# Nanobody replacements against a DUF2493 domain-containing protein

The target is a DUF2493 domain-containing protein from Cyanophyceae: MLSIRTGMKVAIIGSRNYAKLHLVQKMVEVLPPGCILVSGGARGVDTIAEEAARSRGLTVQVFPAEWRKYGRGAGIRRNRDIIAHADVVLAFWNGMSPGTEHSIQLAKSLGKPVQVFQ

The starting nanobody, numbered sequentially along its chain: QVQLVESGGGSVQPGGSLRLSCVVSGYTFNNLVIGWFRQVPGKGLEWVSGIFQIGSVTYYADSVKGRFTISQDNAKNTVYLQMNSLKPEDTAMYYCAAQRLSSTRSREYDYWGKGTQVTVSS

Here is the predicted structure of the unmutated complex.
Amino acid sequence: MLSIRTGMKVAIIGSRNYAKLHLVQKMVEVLPPGCILVSGGARGVDTIAEEAARSRGLTVQVFPAEWRKYGRGAGIRRNRDIIAHADVVLAFWNGMSPGTEHSIQLAKSLGKPVQVFQ
Amino acid sequence: QVQLVESGGGSVQPGGSLRLSCVVSGYTFNNLVIGWFRQVPGKGLEWVSGIFQIGSVTYYADSVKGRFTISQDNAKNTVYLQMNSLKPEDTAMYYCAAQRLSSTRSREYDYWGKGTQVTVSS
Repeated sequence: MLSIRTGMKVAIIGSRNYAKLHLVQKMVEVLPPGCILVSGGARGVDTIAEEAARSRGLTVQVFPAEWRKYGRGAGIRRNRDIIAHADVVLAFWNGMSPGTEHSIQLAKSLGKPVQVFQ
Repeated sequence: QVQLVESGGGSVQPGGSLRLSCVVSGYTFNNLVIGWFRQVPGKGLEWVSGIFQIGSVTYYADSVKGRFTISQDNAKNTVYLQMNSLKPEDTAMYYCAAQRLSSTRSREYDYWGKGTQVTVSS
């Protein structure tokens, strides 16, 4: 179980093809005032979360992947920065994508609270 | 039709504890966002705490953090608010409220209980 308070940095990560995007939107809509959304700017989960946060007037901090610099590893590198920056992690995972799985395990290994939604 | 029934209110001295219950029926429990609100007569509603996707994530207002704990029992379709270290300022009518996960209205709760009174006084 994960608790969220005013002012926390909340990371939203997820599978590119996560199906329940309405759940991502609702989660962001009910966040306490003053939370900061931390996201990666990817399509799907990230984009839905960022749009919902902006509509609510929450601060959004986007960590884009540096594809030109790091190629295929750019997403994983960027996700490490997101996880290190966040107070809590909400992961919207299809149960299969390796990138989201890696980020979940990293959050656990760093002692960051993480809740997984499938 | 979603129905919410609160219980557990009462009178306690400052520093005391109470546990409020909210029994939910008429809808799939896991598909609700449930919150506690309170109201002092003559003042507006104050959001106190919430629970998303039944226990996955919990939220607290600054005024109650560290003192109140929201939790749930899926088998009983019940949400609890454990209130510790109660202060006279916590005196209010406490309401359980719910919205469906499918709702498009941010932080607007469509279903309300009748409330349970909490009184904290010397």

Nothing here is measured in a lab: structures and outcomes alike are computed predictions.

## p.Phe52Leu

Binder Phe52, in CDR2, rests against target Leu23, Lys26, Met27, Val30 and Phe117. Does leucine improve the fit? No, predicted binding worsens sharply. Leu52 reaches only target Met27 and Phe117, and new contacts elsewhere do not compensate. The broad ring probably covers this largely hydrophobic patch better.

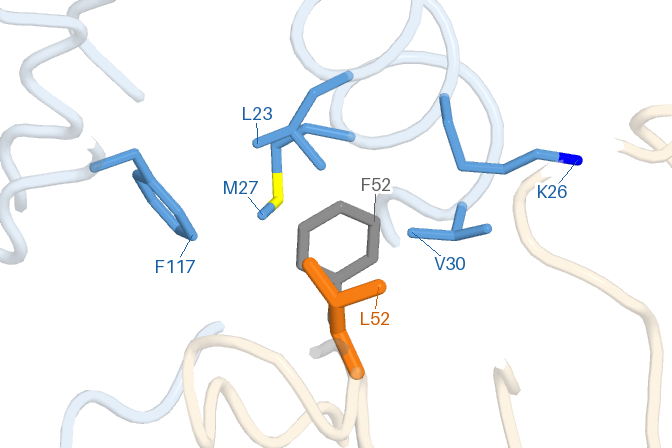
p.Phe52Leu with target Leu23, Lys26, Met27, Val30 and Phe117; close-ups show the old side chain gray, the new one orange and target residues blue. The close-ups each come from a single predicted structure, whose polar contacts are dashed; only those that persist from model to model count as bonds in the text.

## p.Ser106Gly

In CDR3, binder Ser106 hydrogen-bonds to the target's Glu29 backbone. Which way does glycine move predicted binding? Upward, and the replacement enters the working design. The Gly106 backbone bonds to target Lys26 instead, perhaps because glycine permits a turn that serine resists.

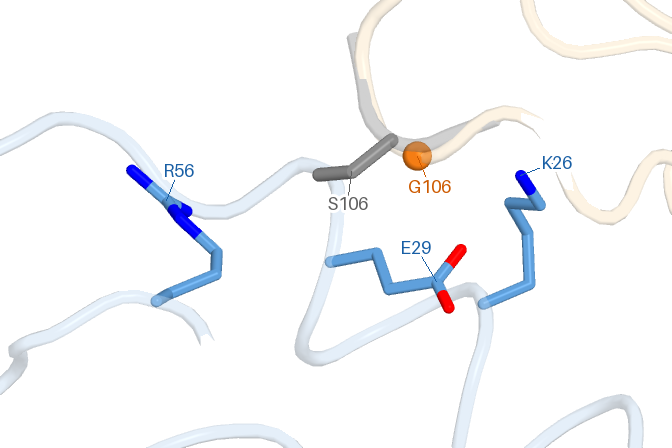
p.Ser106Gly with target Lys26, Glu29 and Arg56.

## p.Val57Tyr

Binder Val57, in CDR2, nestles among target Ile4, Met27 and Gln115. What does tyrosine do to predicted affinity? It lowers it greatly. No reliable bound arrangement emerges, so new contacts are unknown. The ring may be too large for the space.

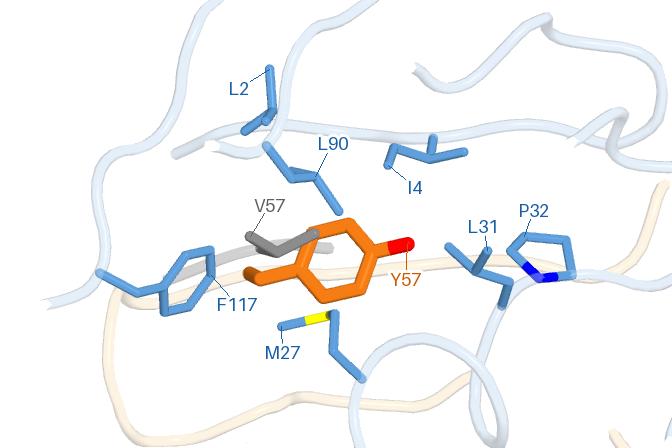
p.Val57Tyr with target Leu2, Ile4, Met27, Leu31, Pro32, Leu90 and Phe117.

## p.Phe52Asn

Binder Phe52 bridges the target's helix and strand residue Phe117. Does asparagine sacrifice predicted binding strength? Yes, heavily, and the complex cannot be modelled with confidence. Both smaller replacements fare badly, suggesting that this patch needs a large nonpolar face.

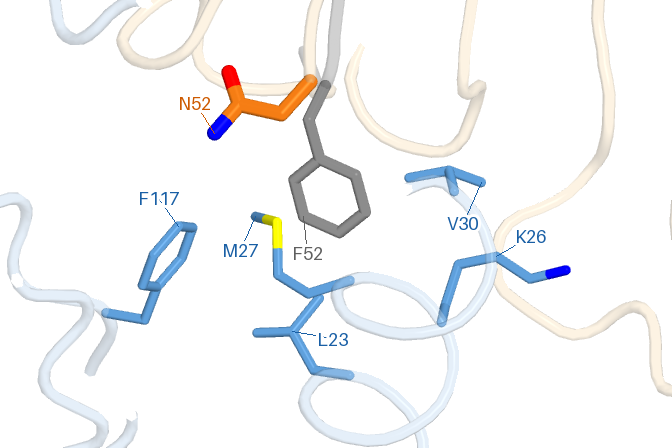
p.Phe52Asn, laid onto the earlier pose, with target Leu23, Lys26, Met27, Val30 and Phe117.

## p.Val33Leu

In CDR1, binder Val33 touches target Lys26. Is leucine predicted to bind better or worse than the working design? Worse. Leu33 meets target Val30 instead, while binder Arg107 loses its hydrogen bonds to the target's Val30 and Leu31 backbone and leans on Glu29. The longer side chain may displace CDR3.

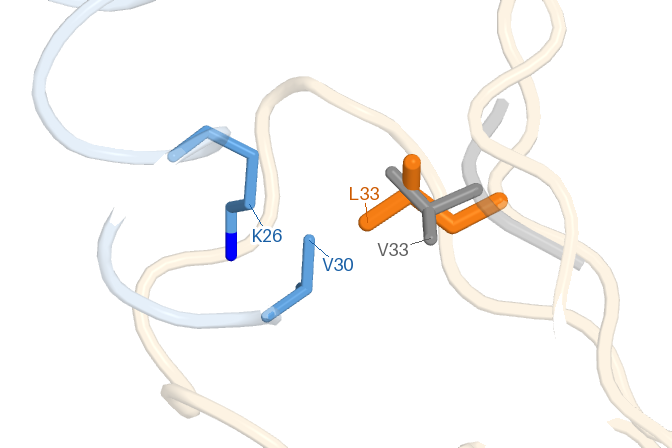
p.Val33Leu with target Lys26 and Val30.

## p.Gln99Asp

Binder Gln99, in CDR3, both hydrogen-bonds to target Lys26 and lies against it. True or false: aspartate strengthens predicted binding? False, it weakens. Asp99 forms a salt bridge with that lysine but gives up the packing. Stripping water from a charged group may cost more than the bridge repays.

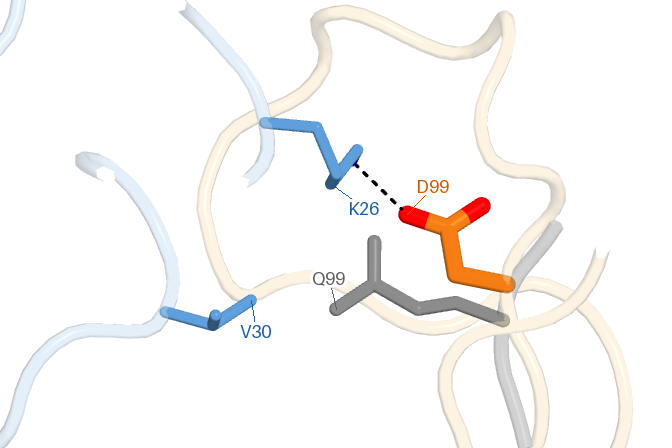
p.Gln99Asp with target Lys26 and Val30.

## p.Leu101Val

Binder Leu101, in CDR3, only grazes target Leu23 and Lys26. Does valine improve complementarity? Yes, predicted binding improves, and the working design takes it on. Val101 sits against target Lys26. Binder Ile54, Tyr60 and Arg107 gain contacts with target Leu23, Ser3 and Glu29 respectively, though binder Phe52 leaves target Phe117. The shorter side chain may let the surfaces settle together.

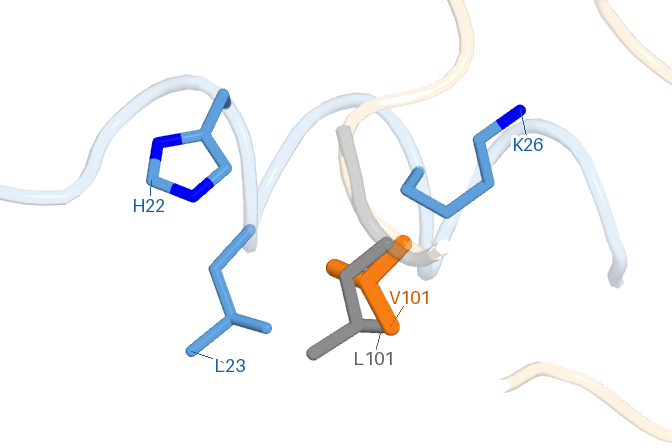
p.Leu101Val with target His22, Leu23 and Lys26.

## p.Ser56Phe

In CDR2, binder Ser56 touches target Met1. In which direction does phenylalanine shift predicted binding? Neither, so serine stays. Phe56 still meets only that methionine, and binder Arg107 loses its bond to the target's Glu29 backbone. A chain end probably offers the ring little shelter.

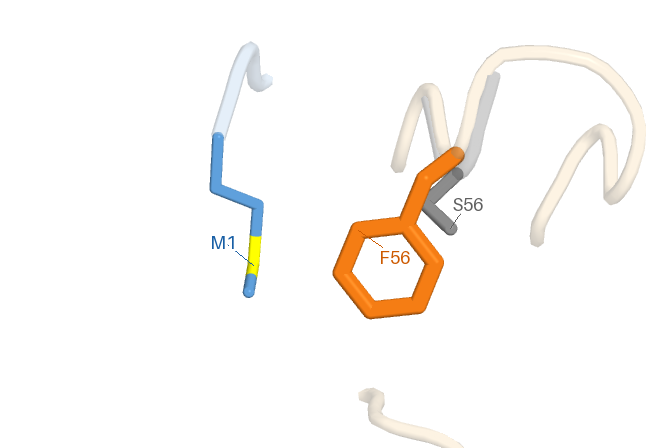
p.Ser56Phe with target Met1.

## p.Ile54Val

Binder Ile54, in CDR2, contacts target Leu23 and Phe117. What does valine do to predicted affinity? It leaves it about unchanged, and isoleucine is kept. Val54 holds both contacts, so the extra carbon seems dispensable.

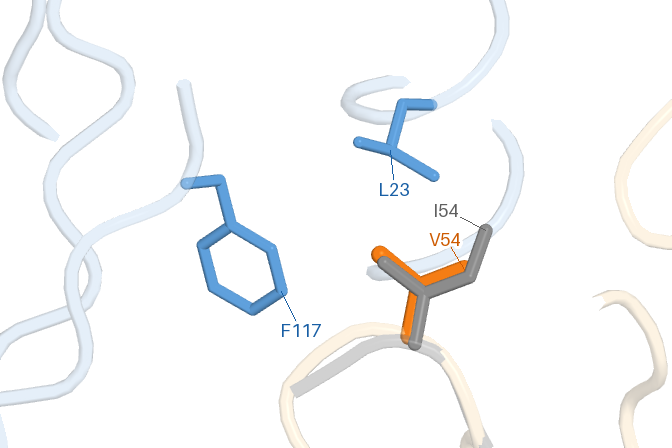
p.Ile54Val with target Leu23 and Phe117.

## p.Gly55Ala

Binder Gly55, in CDR2, skims target Gln115 and Phe117. Does alanine cost binding strength? Yes, the prediction is weaker. Ala55 presses on target Phe117, but binder Ile54 loses target Leu23 and Phe117, and binder Val33 loses target Lys26. Despite gains elsewhere, the added methyl seems to push the loop out of position.

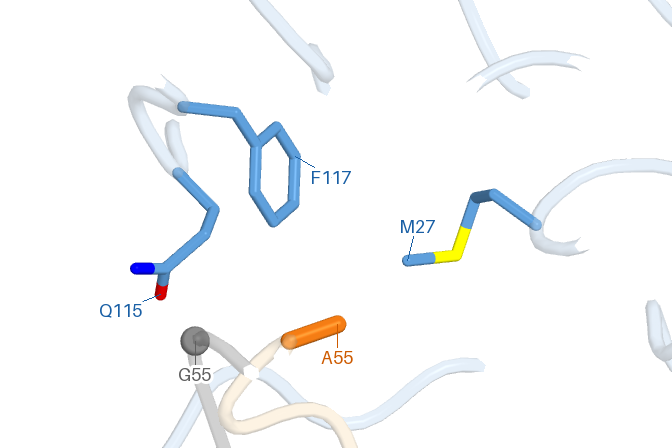
p.Gly55Ala with target Met27, Gln115 and Phe117.

## p.Tyr59Met

Binder Tyr59, in CDR2, lies against target Ile4, Val30, Leu31 and Pro32. Does methionine leave predicted binding better or worse? Better, and it joins the working design. Met59 touches target Met27, Val30 and Pro32, while binder Trp47 reaches target Pro33 and binder Phe52 regains target Phe117. A flexible chain may follow this hydrophobic surface more closely than a rigid ring.

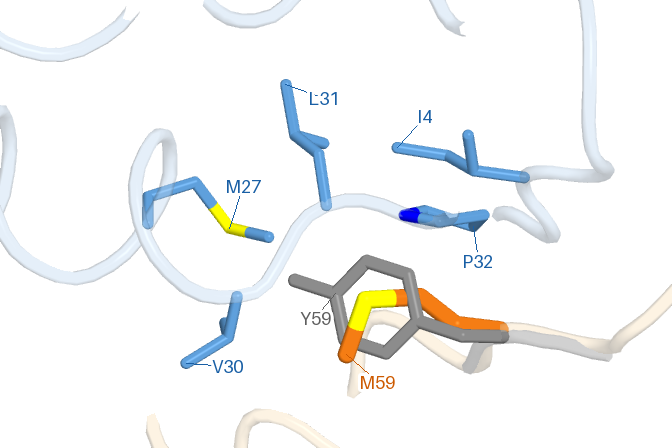
p.Tyr59Met with target Ile4, Met27, Val30, Leu31 and Pro32.

## p.Ser56Gln

Binder Ser56 rests on target Met1. True or false: glutamine tightens predicted binding? False, it is essentially unchanged, and serine remains. Gln56 merely brushes target Met1 and Leu2. Together with the phenylalanine step, this suggests a tolerant position.

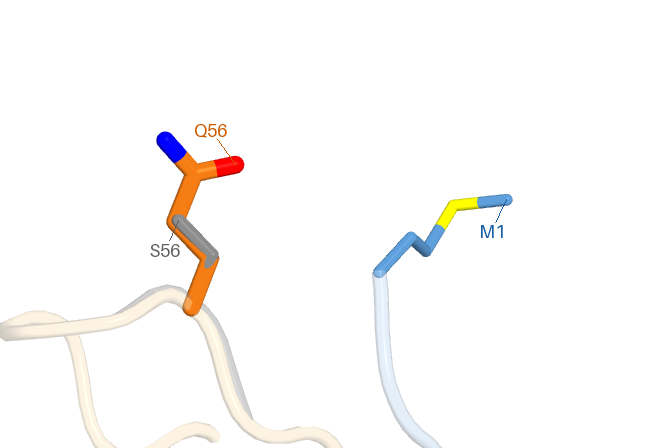
p.Ser56Gln with target Met1.

## p.Val57Arg

Binder Val57 sits between the target's helix, at Met27, and its strands, at Ile4 and Gln115. Does arginine fit better? No, predicted binding is far worse, with no trustworthy model of the complex. As with tyrosine, bulk is a likely obstacle, and burying a charge could add to it.

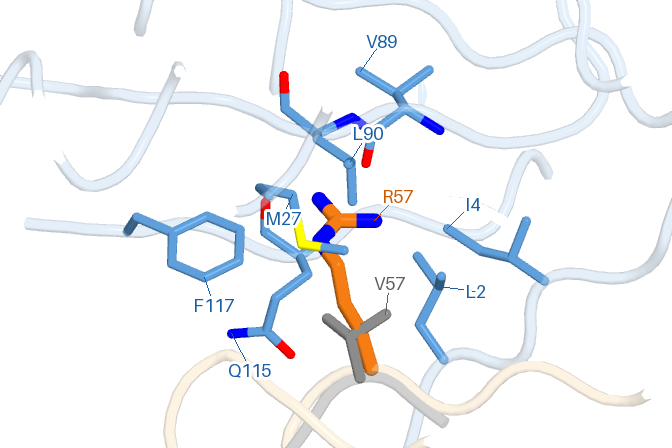
p.Val57Arg, laid onto the earlier pose, with target Leu2, Ile4, Met27, Val89, Leu90, Gln115 and Phe117.

## p.Gln99Ile

Binder Gln99 offers target Lys26 a hydrogen bond and close packing. Which way does isoleucine take predicted binding? It stays roughly level, and glutamine is retained. Ile99 keeps only the packing. Given the aspartate result, contact along the lysine's hydrocarbon stem may matter more than pairing with its tip.

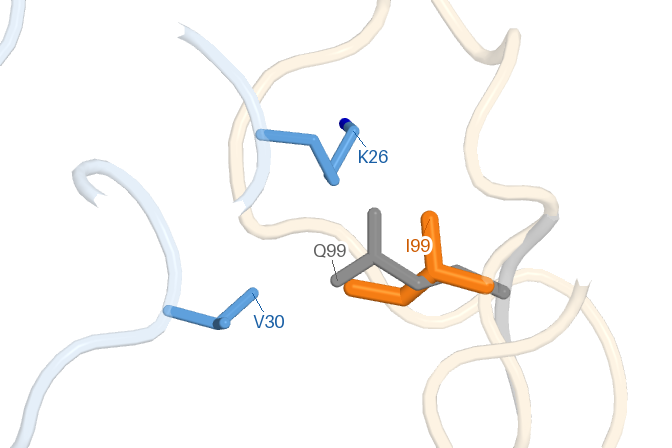
p.Gln99Ile with target Lys26 and Val30.

## p.Ser103Ala

In CDR3, binder Ser103 bonds to target Lys26 through its backbone. How does alanine affect predicted affinity? Hardly at all, so serine stays. Ala103 makes the same bond, which needs no side-chain hydroxyl.

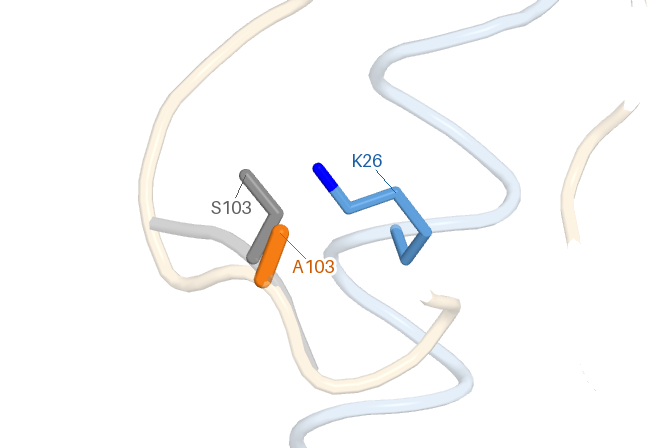
p.Ser103Ala with target Lys26.

## p.Arg100Val

Binder Arg100, in CDR3, scarcely reaches target Lys26. Does valine sacrifice strength? No, predicted strength is preserved, though without a gain the working design keeps arginine. Val100 is similarly remote, so neither side chain appears to contribute much.

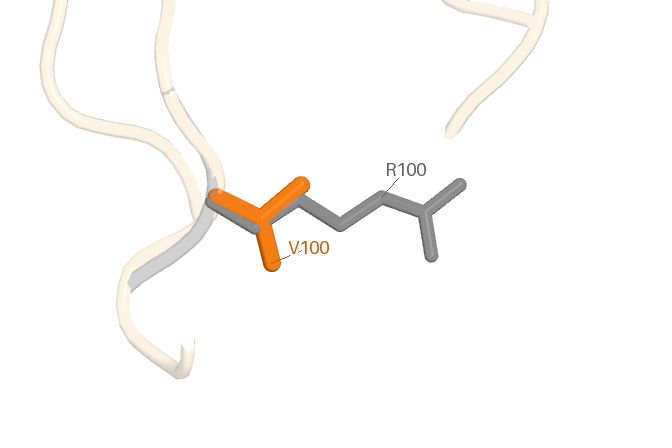
p.Arg100Val, with no target residue close enough to draw.

## p.Ser103Thr

The backbone of binder Ser103 holds target Lys26. Is predicted binding better or worse with threonine? Neither, and serine is kept. Thr103 preserves that bond and adds a side-chain hydrogen bond to the lysine, which perhaps just replaces one to water.

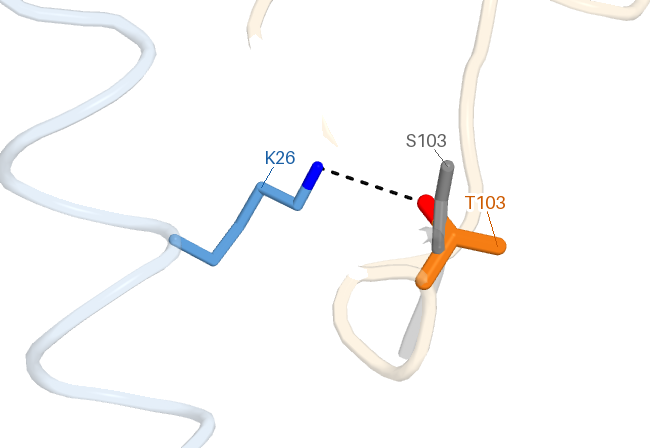
p.Ser103Thr with target Lys26.

## p.Thr58Glu

Binder Thr58, in CDR2, pairs backbone to backbone with target Leu2 and Ile4, touches Met1, and makes side-chain hydrogen bonds to Ser3 and the Leu2 backbone. True or false: glutamate strengthens predicted binding? False, it is much the same, so threonine stays. Glu58 loses the side-chain bond to target Leu2, keeps the rest and adds packing on target Ser3. The backbone pairing probably does most of the work.

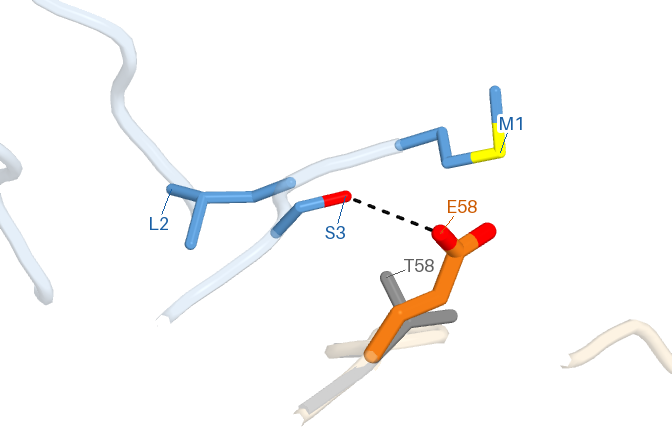
p.Thr58Glu with target Met1, Leu2 and Ser3.

## The resulting design

The best design carries p.Ser106Gly, p.Leu101Val and p.Tyr59Met. Its interface is modelled with confidence, and its predicted binding is far better than at the start.

Its sequence is: QVQLVESGGGSVQPGGSLRLSCVVSGYTFNNLVIGWFRQVPGKGLEWVSGIFQIGSVTMYADSVKGRFTISQDNAKNTVYLQMNSLKPEDTAMYYCAAQRVSSTRGREYDYWGKGTQVTVSS

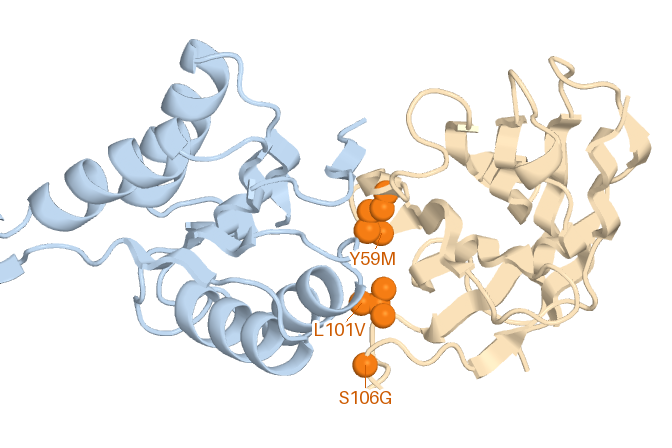
The whole final complex, with the target pale blue, the binder pale orange and side chains that differ from the start as orange spheres.

## What this target wants

The predictions favor a closely fitted hydrophobic core in CDR2, covering target Ile4, Met27, Val30, Pro32 and Phe117. The binder does best with a broad aromatic ring at 52, compact valine at 57 and flexible methionine at 59. Glycine suits 55, and either isoleucine or valine serves at 54. Alongside, the binder's backbone at 58 pairs with target Leu2 and Ile4.

Target Lys26 is the other focus. The predictions favor surrounding it with valines at binder 33 and 101, a side chain that packs against it at 99, and backbone hydrogen bonds from 103 and a glycine at 106. Binder 56, 58, 100 and 103 tolerate the replacements tried but gain nothing from them.

The changes to avoid, by these predictions, are shrinking binder 52, enlarging 33, 55 or 57, and trading packing at 99 for a salt bridge.